# Interface edits in a minibinder against the BRCT domain of yeast DNA ligase 4

The binder covered a surface of helices and loops on the BRCT domain of *Saccharomyces cerevisiae* DNA ligase 4, where hydrophobic side chains lay among charged groups and accessible backbone.

Target sequence: PISNIFAGLLFYVLSDYVTEDTGIRITRAELEKTIVEHGGKLIYNVILKRHSIGDVRLISCKTTTECKALIDRGYDILHPNWVLDCIAYKRLILIEPNYC

Starting binder sequence: KIMSEKELVELYRITPKGFSKKELKKLIKIYKKEMKSIKKKLDYYSKRMGSEENENKYYKLLQAYRAVKRRIKDIKKQL

Backbone model:
Amino acid sequence: PISNIFAGLLFYVLSDYVTEDTGIRITRAELEKTIVEHGGKLIYNVILKRHSIGDVRLISCKTTTECKALIDRGYDILHPNWVLDCIAYKRLILIEPNYC
Amino acid sequence: KIMSEKELVELYRITPKGFSKKELKKLIKIYKKEMKSIKKKLDYYSKRMGSEENENKYYKLLQAYRAVKRRIKDIKKQL
């Protein structure tokens, strides 16, 4: 692991790829690798209920039907840029409306 | 030098500690204005959920509203 920025957090990546503000595309696999390299853990939808909502980060660049159902249940759905910005700043940054 | 509201918010989101009580009270005022603006838009779209576009806007605003509300609570804990 390169760092432990995401230690204790569980990530479910919902989109197949993302586009950074710079226009560079990152695949789901690349984003997931980056999350793990910085101390995060990956989860899947089937075990989502076994974890505290506050420990879970759902990552998507699309507002799918699945995302809307999860938002209704109180989960945060974050644009992948949140992950990348945390890495760039070397800390967990606050969830702001621009990541939602 | 006078720090803009945008500059103050940016500094806080990156490093949310070490701010004076004066700065924290100013941040609360800024975020309360944003929360009211978001709530007005949220109420507008909640009544107009007949299209996918409006539904997407509603859910984006709902998340933004929750984020700002949590932010205000966290700032108040520091006062």
């Amino acid at each position: 692991p390169i760092s432990n920025i995401f230690a204790g957090l569980l990530f479910y990546v919902l989109s197949d790829y993302v586009t950074e503000d710079t226009g560079i595309r990152i695949t789901r696999a690349e984003l997931e690798k980056t999350i793990v390299e910085h101390g995060g853990k990956l989860i899947y939808n089937v075990i989502l209920k076994r974890h505290s909502i506050g420990d879970v980060r759902l990552i998507s660049c699309k507002t799918t039907t699945e995302c809307k159902a999860l938002i209704d249940r109180g989960y945060d759905i974050l644009h992948p840029n949140w992950v990348l910005d945390c890495i760039a700043y070397k800390r967990l940054i606050l969830i702001e409306p621009n990541y939602c | 030098k006078i720090m803009s509201e945008k500059e103050l918010v940016e500094l806080y989101r990156i490093t949310p500690k070490g701010f004076s009580k004066k700065e924290l009270k100013k941040l609360i005022k800024i975020y309360k204005k944003e929360m009211k603006s978001i709530k007005k838009k949220l109420d507008y779209y909640s009544k107009r959920m007949g299209s996918e576009e409006n539904e997407n806007k509603y859910y984006k605003l709902l998340q933004a509203y929750r984020a700002v509300k949590r932010r205000i609570k966290d700032i108040k804990k520091q006062l």

All structures and binding effects described here came from computation, not experiment.

The binder's third helix ran from target K68, I71 and D72, past D76 and I77, to the stretch from L94 to C100. Its first helix and the following loop met target Y89, R91 and L94, while its second helix reached target E96. Each mutant was made from the best design so far and compared with it. Edited positions always belong to the binder.

## I14→L and Y59→W

In the first helix, I14 rested against target Y89. In the third, Y59 lay across target K68, I71 and D72 and hydrogen-bonded to D72. Predicted affinity fell when both were replaced. The new side chains kept the same packing partners, but W59 made no bond to D72. That loss was a plausible cause, although this mutant alone could not separate the edits.

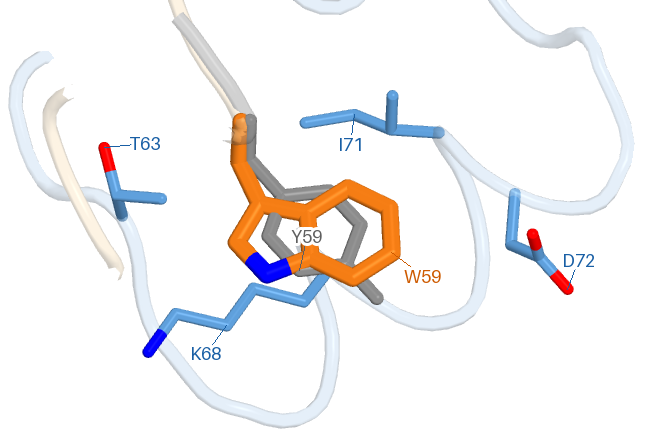
Y59→W beside target T63, K68, I71 and D72, with the old side chain in gray, the new one in orange and target residues in blue. These views use one predicted model apiece and draw its polar contacts as dashes; the discussion ignores those that don't recur across predictions.

## K60→F and A64→L

These edits placed hydrophobic bulk on the third helix, where K60 grazed target C100 and A64 sat against target P97. The mutant scored far below the starting design. No reliable binding pose emerged, so there were no contacts to show which edit was responsible.

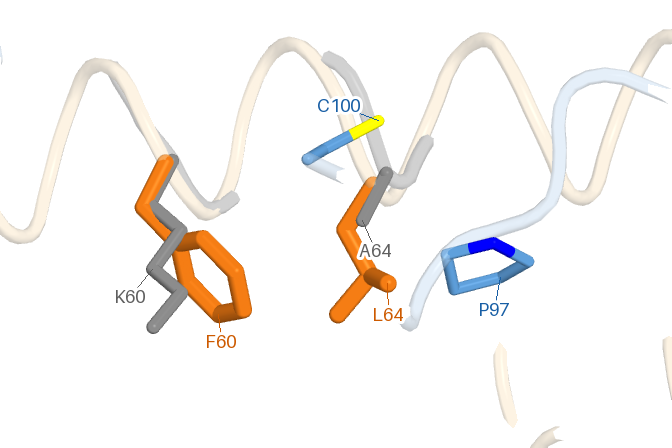
K60→F and A64→L, shown with target P97 and C100.

## E55→Q

E55 lay against target K68 and formed a salt bridge with it. Exchanging the acid for its amide left predicted affinity about the same, and the edit was not kept. Q55 hydrogen-bonded to the same lysine, suggesting that a neutral polar partner could stand in for the charge.

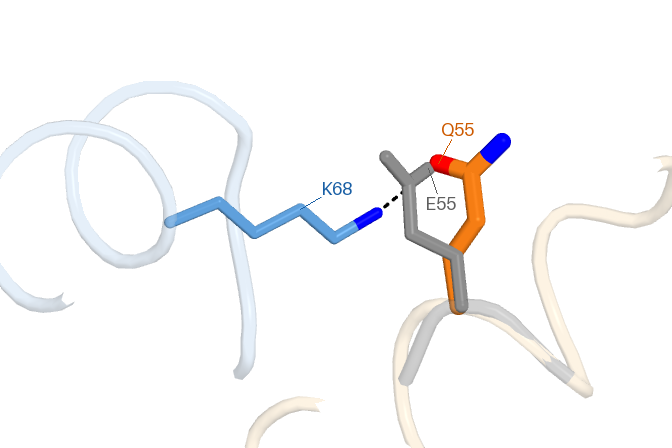
E55→Q next to target K68.

## Y59→W

Here the tyrosine that covered target K68, I71 and D72, and bonded to D72, was replaced on its own. The calculation disfavored the edit. Tryptophan again preserved the packing without the hydrogen bond, and binder E55 and L62 lost their packing against target K68 and I71, respectively. Tyrosine probably suited this site both in the shape of its ring and in offering a hydroxyl to the aspartate.

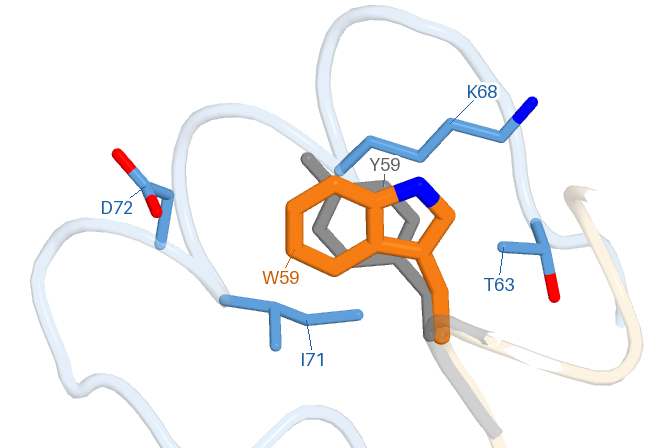
Y59→W among target T63, K68, I71 and D72.

## I14→L and A64→K

This mutant altered I14, which touched target Y89, and A64, which touched target P97. It scored slightly below the starting design. Both contacts survived, and L14 added a backbone hydrogen bond to target R91, but binder R13 lost its main-chain bond with target L94 and binder L62 left target I71. These losses may have outweighed the gain, though neither edit could be singled out.

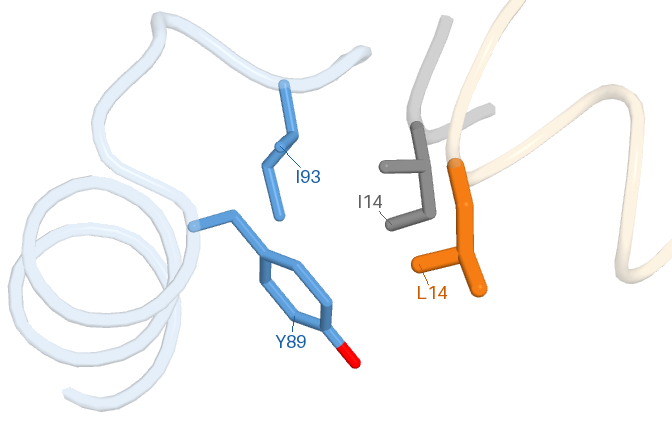
I14→L with target Y89 and I93.

## T15→Q and R66→H

T15, in the loop after the first helix, hydrogen-bonded to target R91, while R66 in the third helix bonded to the backbone of target I71. Together, the edits were expected to reduce affinity sharply. The mutant could not be placed on the target with confidence, leaving the cause unresolved.

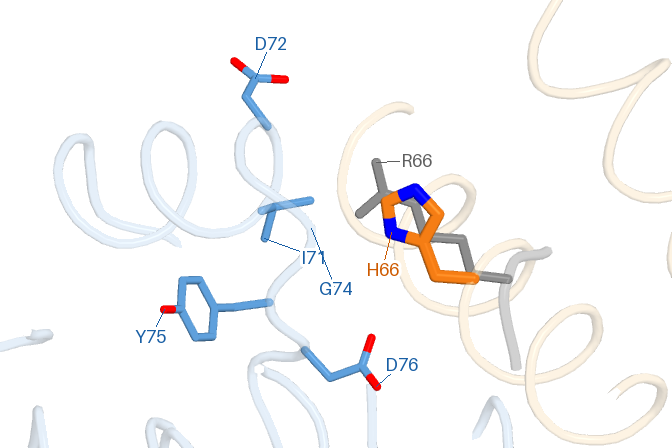
R66→H near target I71, D72, G74, Y75 and D76.

## Y59→G

Glycine removed the entire side chain that had spanned target K68, I71 and D72. Predicted affinity fell steeply, and the calculation found no dependable complex. Compared with the milder effect of tryptophan, this suggested that the ring's packing mattered in addition to its hydrogen bond. Glycine may also have destabilized the helix.

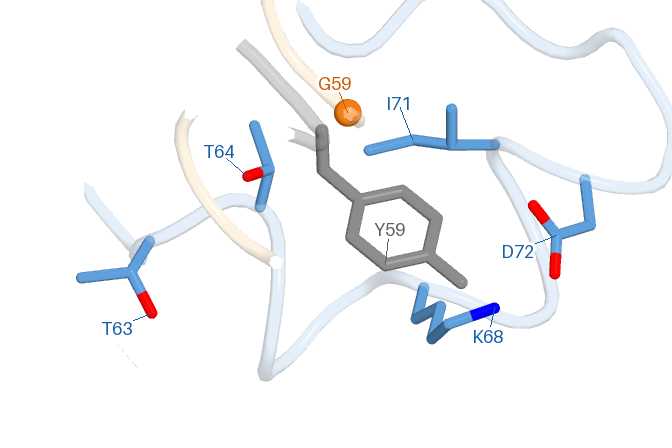
Y59→G facing target T63, T64, K68, I71 and D72.

## T15→D

The loop threonine had offered target R91 a neutral hydrogen bond. Aspartate in its place was favored by the calculation. D15 packed against R91 and formed a salt bridge with it, and this pairing of opposite charges probably explained the gain. The mutant became the best design so far, and D15 was carried forward.

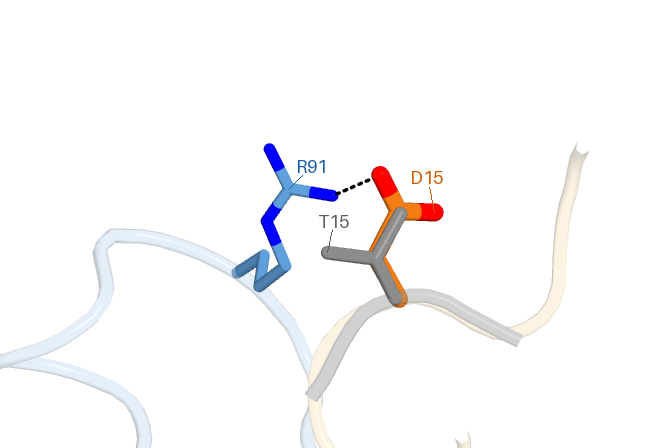
T15→D beside target R91.

## R66→L and R70→N

Two arginines of the third helix were replaced: R66, bonded to the backbone of target I71, and R70, salt-bridged to target D76. The mutant scored far below the best design so far. Neither shorter side chain held a lasting contact with the target. Loss of the salt bridge may have been costly, but its effect could not be separated from that of the change at position 66.

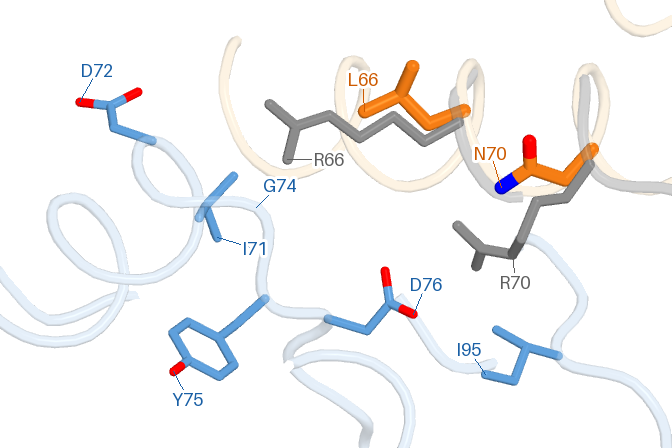
R66→L and R70→N with target I71, D72, G74, Y75, D76 and I95.

## A64→K

The alanine against target P97 was next changed to lysine alone. Predicted affinity hardly moved, and alanine was retained. K64 still leaned on the proline, suggesting that this position could accommodate a long, flexible side chain without profiting from it.

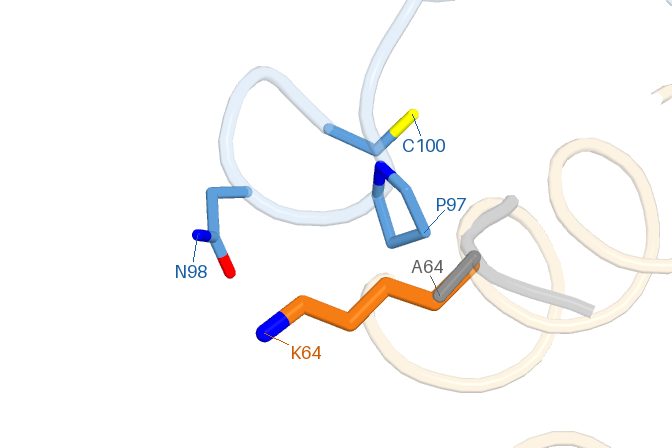
A64→K near target P97, N98 and C100.

## A67→V

A67, on the third helix, only just reached target I95 and C100. With valine there, predicted affinity rose. V67 packed against target I95 and E96, and elsewhere binder E10 gained a hydrogen bond to target Y89. The added methyl groups probably filled space that alanine had left empty. V67 joined D15 in the best design so far.

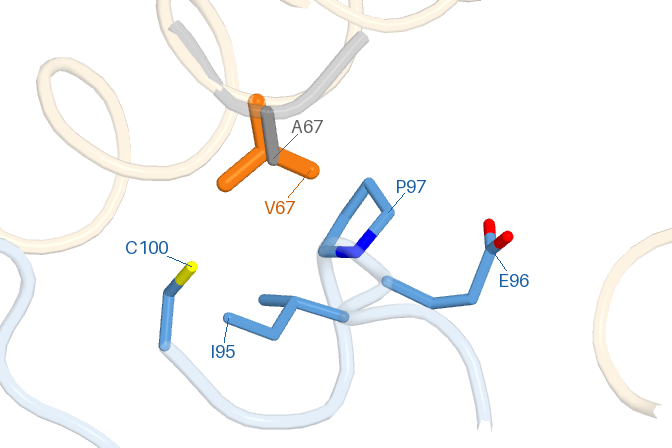
A67→V among target I95, E96, P97 and C100.

## V67→Y

The valine now resting on target I95 and E96 was enlarged to tyrosine. This edit was strongly disfavored by the calculation. Y67 reached target L78, I95 and C100 and bonded to the backbone of target I77, but binder E10, I14 and P16 lost interactions with target Y89, R91 and L94, respectively. The ring may have been too large to fit without displacing the first helix and its loop.

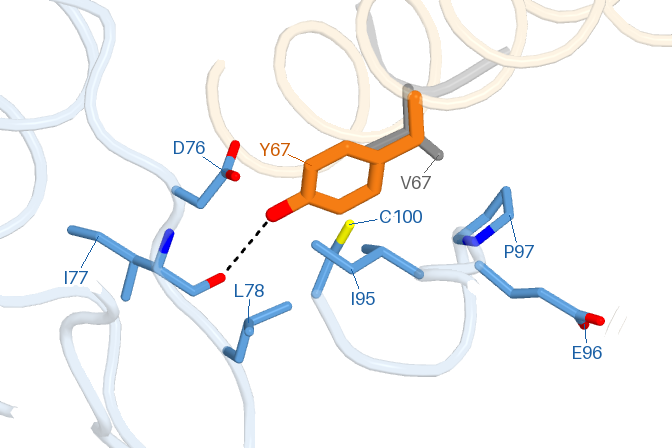
V67→Y with target D76, I77, L78, I95, E96, P97 and C100.

## Q63→T

From the middle of the third helix, Q63 touched target I71, I77 and C100 and bonded to the I77 backbone. The threonine mutant scored about level with the best design so far and was not adopted. T63 lacked the hydrogen bond and lay against target D76 and C100. New packing by the binder's second helix on target E96 and P97 may have compensated.

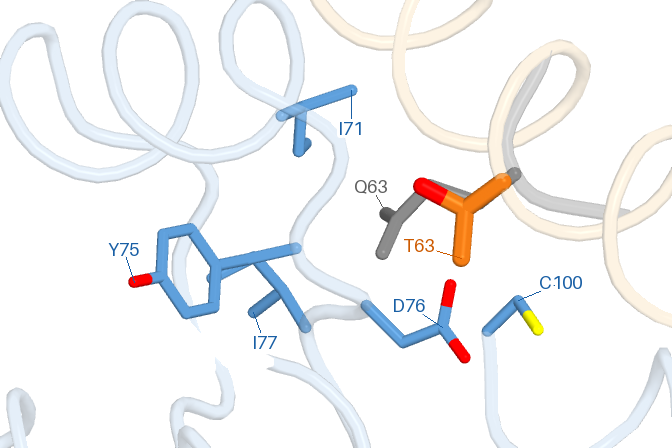
Q63→T alongside target I71, Y75, D76, I77 and C100.

## K60→V and R71→H

K60 only brushed target T63 and C100. Binder R71 was more engaged, lying on target L94, bonding to the I95 backbone and forming a salt bridge with E96. The two edits were expected to enhance affinity slightly, and both were carried forward. V60 remained marginal, while H71 kept the packing and backbone bond without the salt bridge, and binder Y31 gained packing against target E96. The charge pair thus appeared dispensable, although the source of the small gain was uncertain.

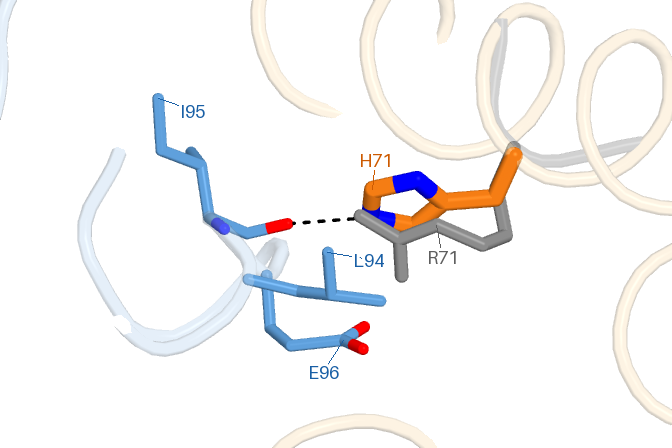
R71→H next to target L94, I95 and E96.

## I14→L and A64→K, revisited

This pair was tried again in the updated design, where I14 touched target Y89 and bonded through its backbone to target R91, and A64 met target P97. Predicted affinity was essentially unchanged, and neither edit was kept. L14 reproduced the isoleucine's contacts, and K64 added a bond to the P97 backbone. Other shifts may have balanced out: binder R13, for example, gained a salt bridge to target E96 but lost its bond to target Y99.

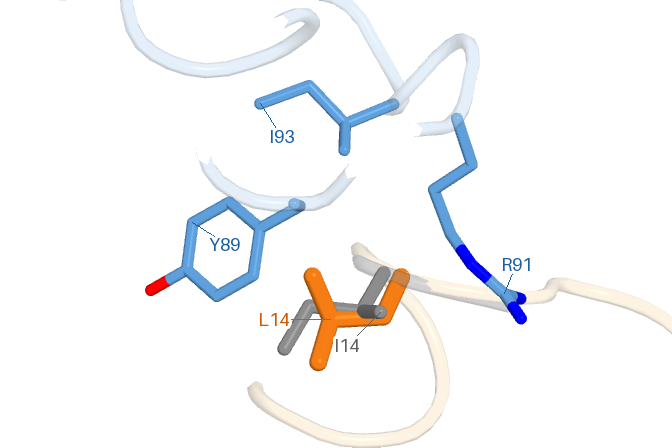
I14→L beside target Y89, R91 and I93.

## E52→D

E52, early in the third helix, made only glancing contact with target K68. The calculation neither favored nor disfavored the shorter acid, so glutamate stayed. D52 had no persistent partner on the target, consistent with a peripheral position that contributed little.

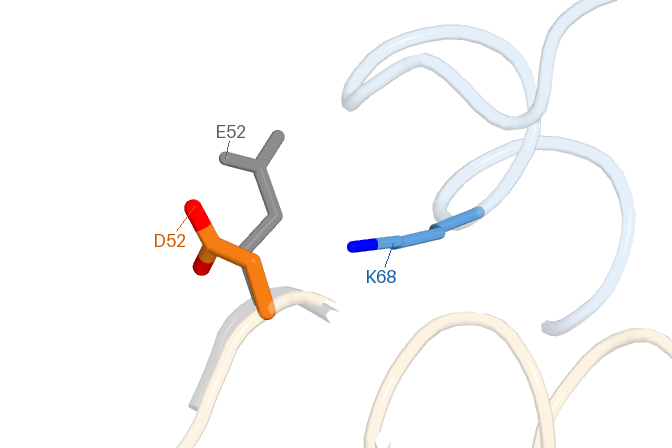
E52→D shown with target K68.

## R66→S

The arginine bonded to the backbone of target I71 was now replaced alone. The mutant scored about the same as the best design so far and was set aside. S66 made no stable target contact, so the arginine's bond appeared unnecessary in this design. The earlier double mutants at this position may therefore have suffered from their other edits, or from histidine and leucine in particular.

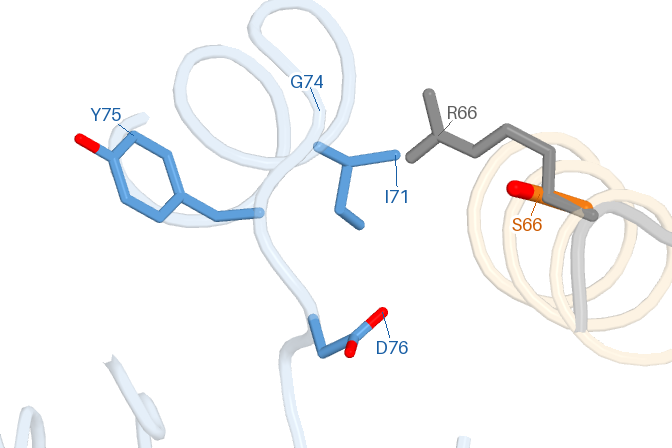
R66→S near target I71, G74, Y75 and D76.

## Y12→V

Y12, in the first helix, lay against target L94. Substituting valine lowered predicted affinity. V12 scarcely reached the leucine, and new contacts from binder R13 to target D85 and I93 apparently did not make up for this. Valine was probably too short to cover the hydrophobic surface that the ring had buried.

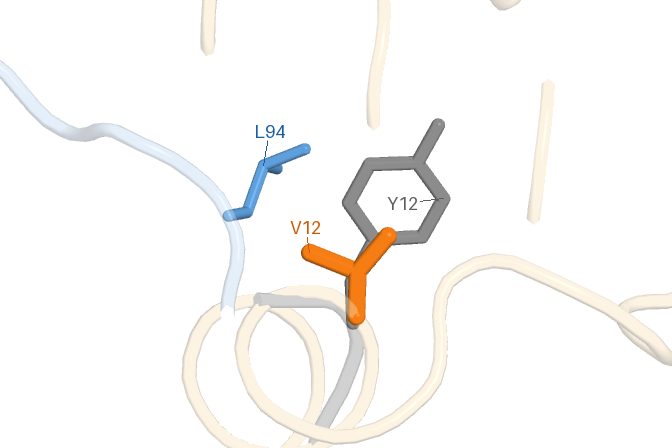
Y12→V facing target L94.

## I14→L and V60→K

I14 contacted target Y89 and, through its backbone, R91, while V60 lay at the fringe of target T63 and C100. Introducing leucine and restoring lysine made no appreciable difference to predicted affinity, and the mutant was not retained. Both residues kept their predecessors' contacts. This hinted that the earlier slight gain owed more to H71 than to V60, although the accompanying leucine prevented a clean comparison.

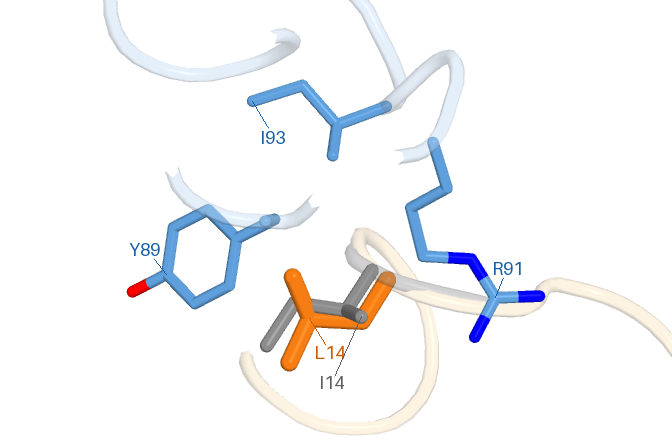
I14→L with target Y89, R91 and I93.

## The design combining T15→D, K60→V, A67→V and R71→H

The best design overall carried these four edits. It scored far above the starting design, and its interface was predicted with confidence.

Final binder sequence: KIMSEKELVELYRIDPKGFSKKELKKLIKIYKKEMKSIKKKLDYYSKRMGSEENENKYYVLLQAYRVVKRHIKDIKKQL

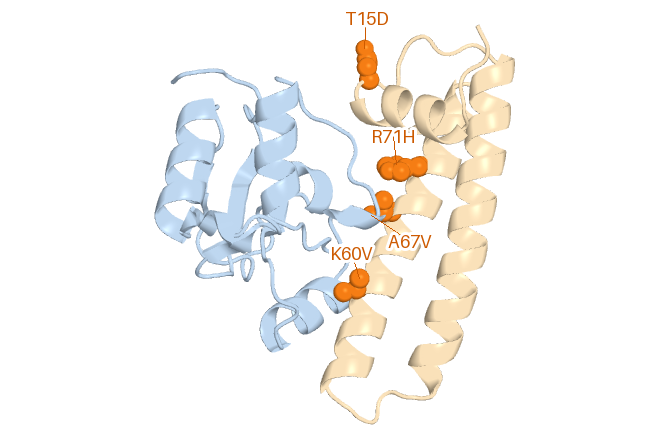
The whole final complex, with the target in pale blue, the binder in pale orange and the side chains that differ from the start as orange spheres.

The predictions favored a binder that covered both ends of this surface with aromatic side chains. At position 59 they preferred tyrosine, which lay over target K68 and I71 while bonding to D72, and at position 12 they preferred tyrosine to valine against target L94. They also favored an acid at position 15, opposite target R91, and a compact hydrophobic residue at position 67, against target I95 and E96.

At binder position 71, histidine or arginine could supply packing on target L94 and a bond to the I95 backbone. Binder R70, paired with target D76, appeared worth preserving, although it was never edited alone. Binder positions 52, 55, 63, 64 and 66 each tolerated a substitution without predicted benefit, and leucine at position 14 showed no advantage in any pairing.

The calculations argued against glycine or tryptophan at position 59, valine at 12 and a ring as large as tyrosine at 67. They also strongly disfavored K60→F with A64→L, T15→Q with R66→H, and R66→L with R70→N. Overall, the predictions favored side chains matched to the local space and charge, and new contacts at one position offered no assurance of a gain when others across the interface were lost.